# A nanobody against a gamma-glutamylcyclotransferase family protein

Target, from unclassified Spirochaetota: MLLFVYGSLMKHAPNHYVIAQQAKFVAQGTIRAVLYDLGIGFPGAIEDKNAEGVYGEVYELPDSELEGLDQFEGCDPVDKANSLYYRKITEVTTFKKETLKAWVYFLVPSRLKTFTSEKITGGRWQ

Starting nanobody, numbered sequentially along its chain: QVQLVESGGGLVQAGGSLRLACIASGRTFSINLMAWFRQAPGKEREFVAAILIKIGKLYYGESVKGRFTISRDNAKNTVYLQMNRLKPEDTAVYFCAAHVLYYGGLNGPGMEMFWGQGTQVTVSS

Predicted structure:
């Protein structure tokens, strides 16, 4: 499976170790979303088809890695109400203007209100 | 809300072994992942090992893979780091960390990272 990461899981980010052993780099690109700094050292992306975009990295991982990622992200794939992030197959536009489909962990929109959050202009985490 | 206390550090000769422990207290039911990091003087903090609590998935830094083993005693809210075949390059302060996720009602979800005070490991040649 393909995974798009835009925050703490990126190559030089603190939690990259969660994917590092199994991940194969595929591409850099963007998704249609708005990026927020959640004020706790992690970002959250909110889906928005009209947004300018969020920068990230695409990795290939074994499908067996999804369970660990769900646990790490506080994602229950069958119960969004008990989730911090949800995952969705999302179109990624690469820097070569090619299209890929990858899993993305988006912040559950109602959770945004529980943080002292600030929109990140330019859509790039650190 | 979560306090972490490390123990088991000390001085050991190269090729030796040590076992670190990290005891968690407070609101431990919310702990999602426990990890070990280390920091040598003048260097950035380096990931060592982690365990996802619910499913028991293990992660290791490349420099310690095959030599170190992380494990957990759920009944005691304790994680261990068994360090074998120690090298002088393993000399550092070792920190326990906990990644906490909060779920629930009117307070909503949250996440935090808690750190212990660290324990010194010194490996002599």
């Amino acid at each position: 499976m393909l995974l798009f990461v835009y925050g703490s899981l990126m190559k030089h980010a603190p939690n990259h170790y969660v994917i590092a052993q199994q991940a194969k780099f595929v591409a850099q690109g963007t998704i249609r979303a708005v990026l927020y700094d959640l004020g706790i050292g992690f970002p959250g992306a909110i889906e928005d088809k009209n947004a300018e975009g969020v920068y990230g990295e695409v990795y290939e991982l074994p499908d067996s890695e999804l369970e660990g990622l769900d646990q790490f992200e506080g994602c229950d794939p069958v119960d969004k109400a008990n989730s911090l992030y949800y995952r969705k197959i999302t179109e990624v536009t690469t820097f070569k203007k090619e299209t890929l489909k990858a899993w993305v962990y988006f912040l559950v929109p109602s959770r945004l209100k529980t943080f002292t959050s600030e929109k990140i202009t330019g859509g790039r985490w650190q | 809300q979560v306090q972490l206390v490390e123990s088991g550090g000390g001085l050991v000769q190269a090729g030796g072994s040590l076992r670190l422990a990290c005891i968690a207290s407070g609101r431990t039911f919310s702990i999602n992942l426990m990890a070990w990091f280390r920091q040598a003087p003048g260097k950035e903090r380096e990931f060592v090992a982690a365990i996802l609590i619910k499913i028991g998935k293990l992660y290791y830094g490349e420099s310690v893979k095959g030599r170190f083993t992380i494990s957990r005693d759920n009944a005691k809210n304790t994680v261990y780091l068994q360090m074998n075949r120690l090298k002088p390059e393993d000399t550092a302060v070792y920190f326990c960390a906990a990644h906490v996720l909060y779920y629930g009602g009117l307070n909503g979800p949250g996440m935090e990272m808690f750190w212990g005070q660290g324990t010194q490991v010194t490996v002599s040649s």

All structures and binding outcomes here are computed predictions, not laboratory measurements.

## The CDR loops against the target's helices and loops

The first mutant swaps L to I at position 33, K to Q at 57 and M to Y at 111, and the modelled interaction gets much weaker. In CDR1, I33 still meets target F72. In CDR2, a salt bridge to target E65 becomes a hydrogen bond. In CDR3, M111 lies against target I40, F42, L84 and Y85, whereas tyrosine keeps only F42. Either loss could matter.

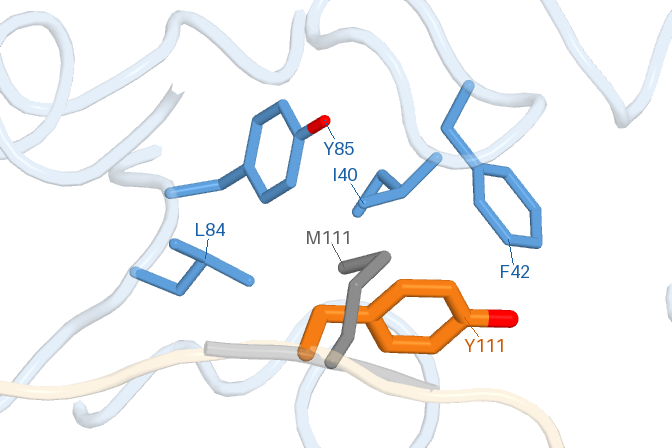
M to Y at binder position 111 beside target I40, F42, L84 and Y85, with the old side chain gray, the new one orange and the target blue. Throughout, dashed lines are the polar contacts of just the one model drawn; a bond that most other predictions lack is treated as absent in the text.

Swapping I to H at position 55, Y to K at 59 and M to I at 111 is predicted to diminish binding sharply. No reliable pose emerges. In the parent sequence, I55 rests on target E67 and Q71, and Y59 on target Y17 and V18, so more polar replacements may spoil that packing.

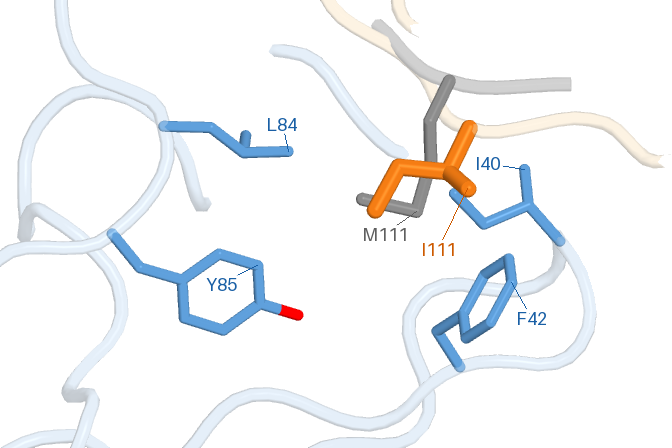
M to I at binder position 111, with target I40, F42, L84 and Y85.

With L to I at position 52, K to E at 57 and M to V at 111, the mutant ranks far worse. Its placement is again uncertain. Glutamate could repel target E65, while the branched replacements may fit poorly where L52 meets target G68, Q71 and F72, or where M111 sits.

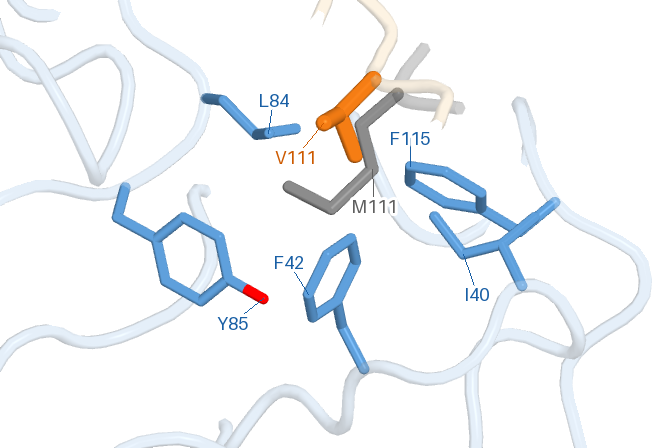
M to V at binder position 111, with target I40, F42, L84, Y85 and F115.

F to S at position 29 leaves predicted binding about the same. Neither side chain makes lasting contact with the target from this CDR1 site, and the parent sequence stays.

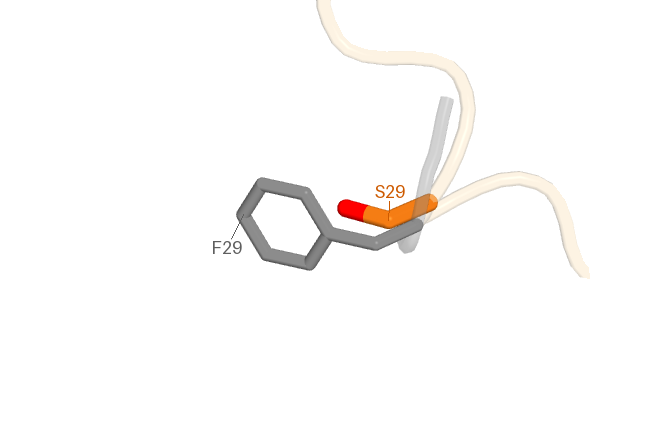
F to S at binder position 29, with no target residue near enough to draw.

M to F at position 111, alone, also ranks level with the parent sequence and is not kept. The ring holds target I40 and F42 while giving up L84 and Y85, suggesting that this hydrophobic patch accepts more than one shape.

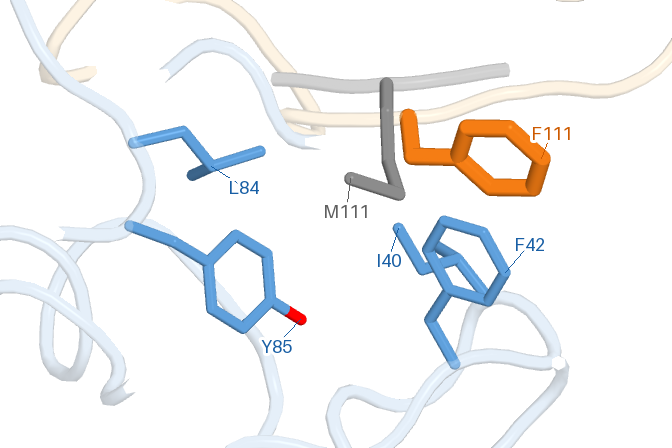
M to F at binder position 111, with target I40, F42, L84 and Y85.

Pairing Y to T at position 103 with M to L at 111 makes little difference to the modelled interaction. Threonine loses the tyrosine's contacts with target G74, N82 and S83, and leucine retains only F42. Binder L101 now reaches G74, perhaps compensating. Neither swap carries forward.

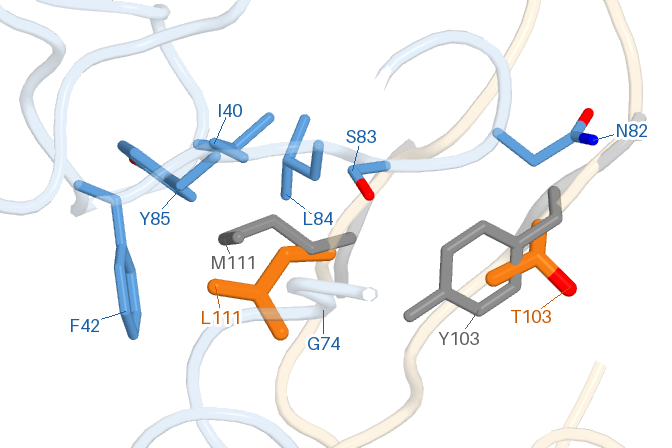
M to L at binder position 111 and Y to T at 103, with target I40, F42, G74, N82, S83, L84 and Y85.

The next mutant combines L to Q at position 52, N to Y at 107 and M to F at 111, and ranks worse. Q52 hydrogen-bonds to the backbone of target G68 but no longer covers Q71 or F72. Y107 loses asparagine's faint contact with target T114, and F111 also sits free of the target. Since F111 alone is tolerated, the other swaps are likely involved.

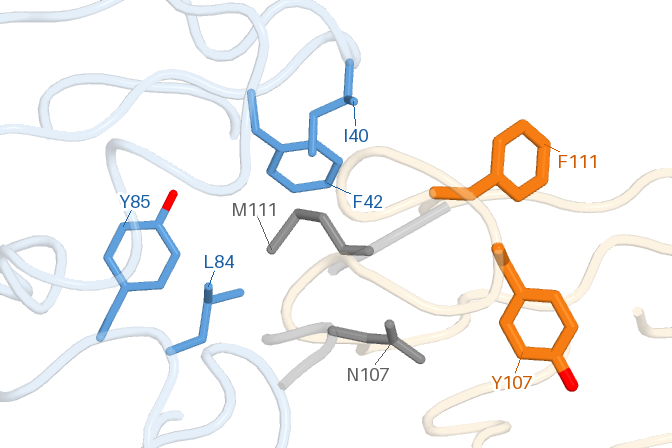
M to F at binder position 111 and N to Y at 107, with target I40, F42, L84 and Y85.

Predicted binding falls steeply with L to Y at position 52 and Y to F at 103. There is no dependable pose to inspect. Position 103 loses only a hydroxyl and tolerates threonine in an earlier mutant, so a bulky ring crowding the target helix at G68 seems the likelier cause.

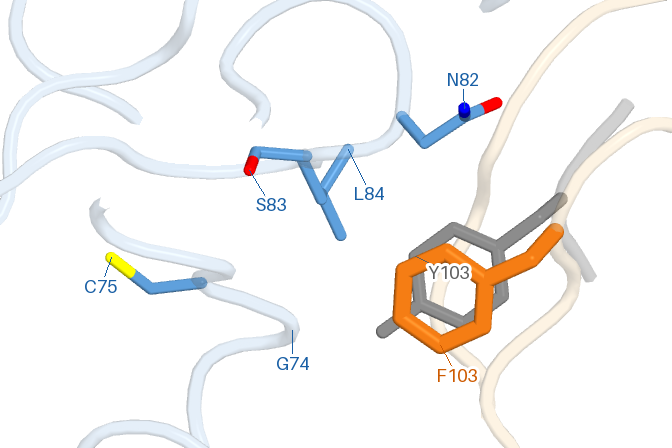
Y to F at binder position 103, with target G74, C75, N82, S83 and L84.

## CDR3 and the surface around target F42

Three swaps, L to K at position 106, P to L at 109 and M to R at 111, are together predicted to boost binding. Binder R111 lies along target F42, L84 and Y85 and adds a salt bridge to E73, pairing a long aliphatic stem with a charged tip. K106, like the leucine before it, makes no stable contact, and L109 only grazes target F115. Framework F37 also gains contact with target Y17. No swap can take sole credit, and this mutant becomes the parent sequence.

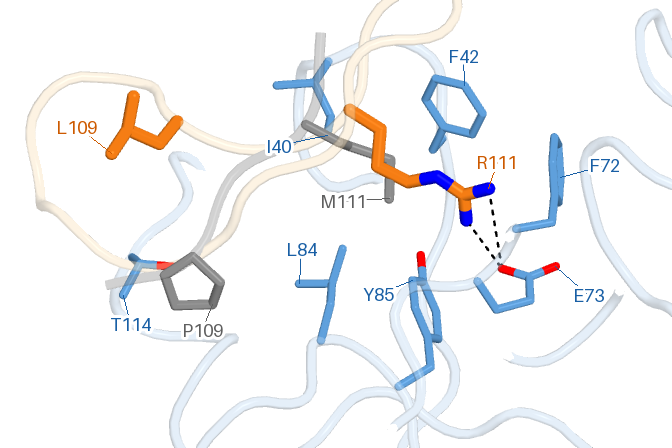
M to R at binder position 111 and P to L at 109, with target I40, F42, F72, E73, L84, Y85 and T114.

After L to T at position 101, Y to F at 102 and G to Y at 105, the modelled interaction gets weaker. None of the new residues engages the target, whereas L101 brushes target Q71 through G74 and L84. Losing that light packing, or glycine's flexibility, may unsettle CDR3.

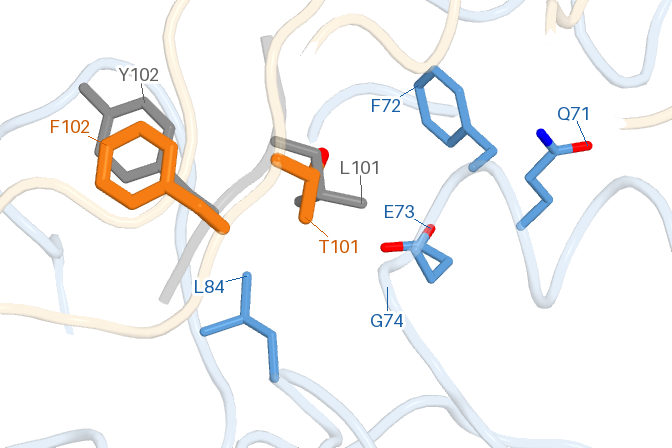
L to T at binder position 101 and Y to F at 102, with target Q71, F72, E73, G74 and L84.

Y to R at position 103 with R to M at 111 ranks about the same, leaving the parent sequence in place. R103 hydrogen-bonds to target N82, which tyrosine simply leans on. M111 keeps target F42 and L84 without the E73 salt bridge, so that bridge appears dispensable here.

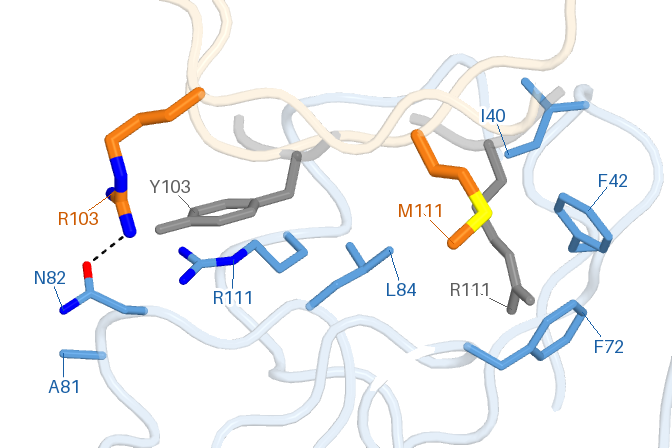
R to M at binder position 111 and Y to R at 103, with target I40, F42, F72, A81, N82, L84 and R111.

A single swap, M to I at position 113, makes the modelled interaction stronger. Methionine only skims target N15, while isoleucine settles against target F42. Extra nonpolar cover for that ring plausibly outweighs the lost contacts of binder F37 with target Y17 and binder R111 with target Y85. I113 joins the parent sequence.

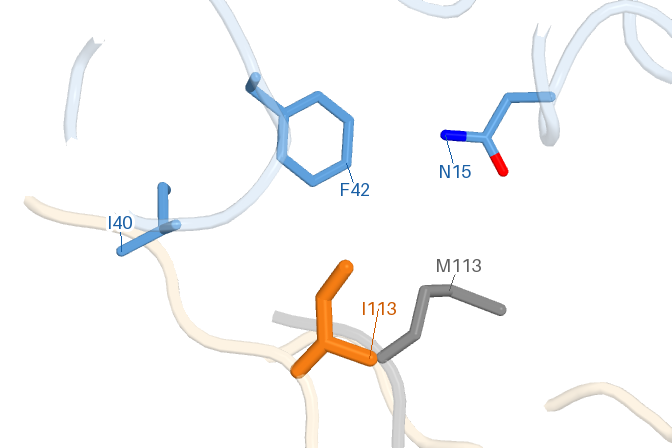
M to I at binder position 113, with target N15, I40 and F42.

Predicted binding hardly moves with G to N at position 108. Glycine sits at the fringe of target T114, and asparagine adds only a glancing contact with the target's R111. The swap is dropped.

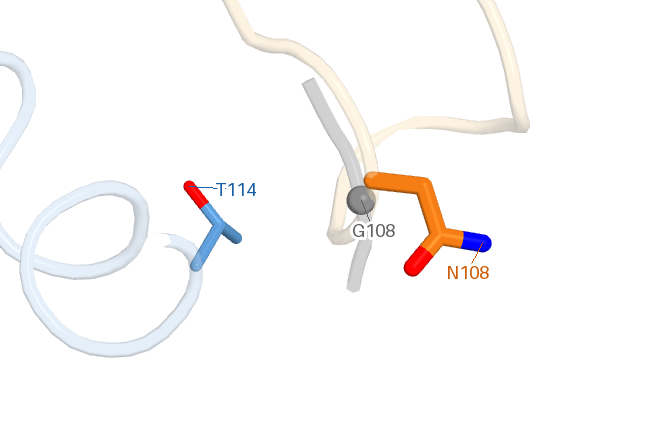
G to N at binder position 108, with target T114.

R to Q at position 111 is predicted to diminish binding greatly. In the current parent sequence, arginine contacts target I40, F42 and L84 and hydrogen-bonds to the F72 backbone. Glutamine keeps only F42 and L84. Leucine is tolerated earlier with less contact, so the problem may be placing a polar amide on a hydrophobic patch without arginine's reach.

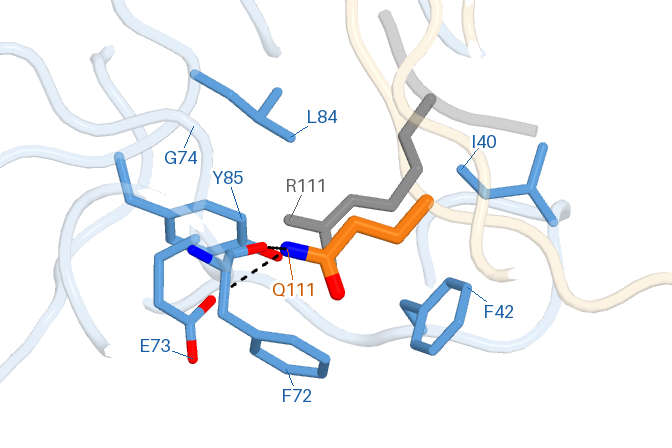
R to Q at binder position 111, with target I40, F42, F72, E73, G74, L84 and Y85.

## CDR2 and CDR3 around the target helices

The mutant with A to K at position 50 ranks far worse. Alanine fits against target Y17. Lysine hydrogen-bonds to target Q21 and the backbone of Y17 and V18, but the whole pose shifts: binder L33 and L52 leave target F72, and L52 also leaves Q71. The long side chain probably cannot fit without displacing that packing.

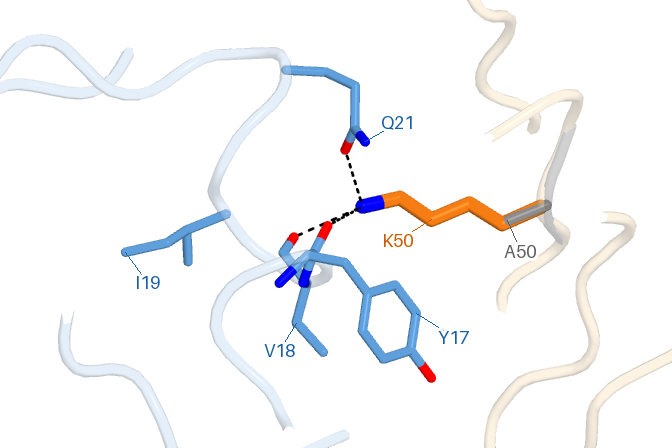
A to K at binder position 50, with the old binder laid onto the new pose beside target Y17, V18, I19 and Q21.

With I to L at position 55 and R to M at 111, the modelled interaction gets stronger. L55 keeps target E67 and Q71 and adds a hydrogen bond from its own backbone to Q71. M111 gives up the bond to target F72 but covers I40, F42, L84 and now F115. Either swap may contribute, and both are kept.

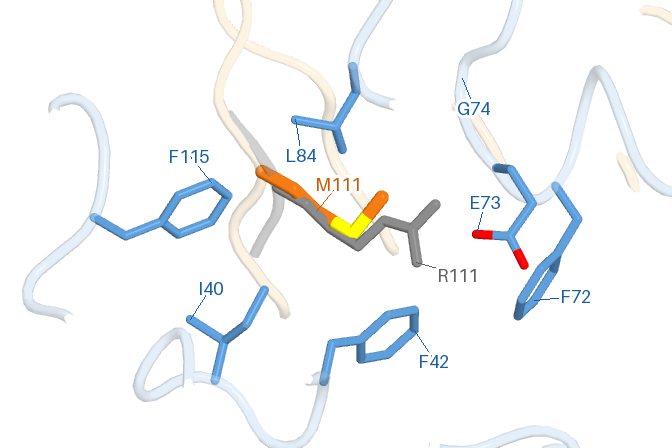
R to M at binder position 111, with target I40, F42, F72, E73, G74, L84 and F115.

## What the target wants

This last mutant is the best overall and ranks far better than the start, with a confidently predicted interface. It carries L55, K106, L109 and I113, with position 111 back at methionine.

Final nanobody: QVQLVESGGGLVQAGGSLRLACIASGRTFSINLMAWFRQAPGKEREFVAAILIKLGKLYYGESVKGRFTISRDNAKNTVYLQMNRLKPEDTAVYFCAAHVLYYGGKNGLGMEIFWGQGTQVTVSS

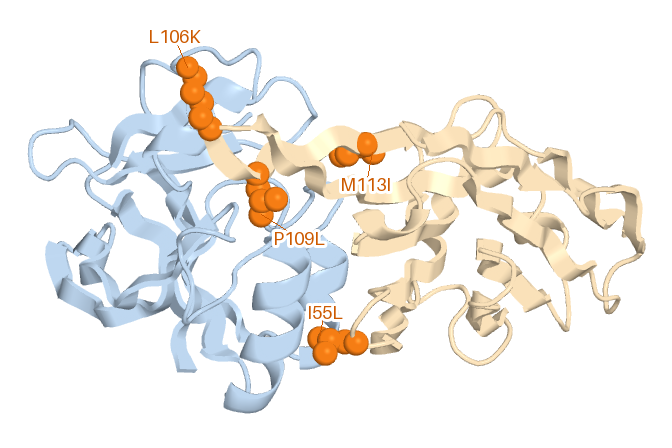
The final complex, with the target pale blue, the binder pale orange and side chains that differ from the start as orange spheres.

The predictions favor nonpolar cover for the target's aromatic residues. Binder F47, a small A50 and Y59 surround target Y17, while L33, L52 and H99 meet target F72. Along that helix, binder N32 and L55 hydrogen-bond to Q71, and a positive K57 pairs with E65.

In CDR3, the predictions favor isoleucine at 113 against target F42, and a long, largely nonpolar side chain at 111 across I40, F42 and L84. Methionine suits that site, and arginine also serves. In the final model, binder L109 adds packing on target S83 and L84. Positions 29, 103 and 108 look more permissive.

The clearest swaps to avoid are lysine at 50 and glutamine at 111. Replacing L52 or K57 also looks risky, though those swaps are only seen alongside others. New hydrogen bonds are not predicted to pay when they cost the surrounding hydrophobic packing.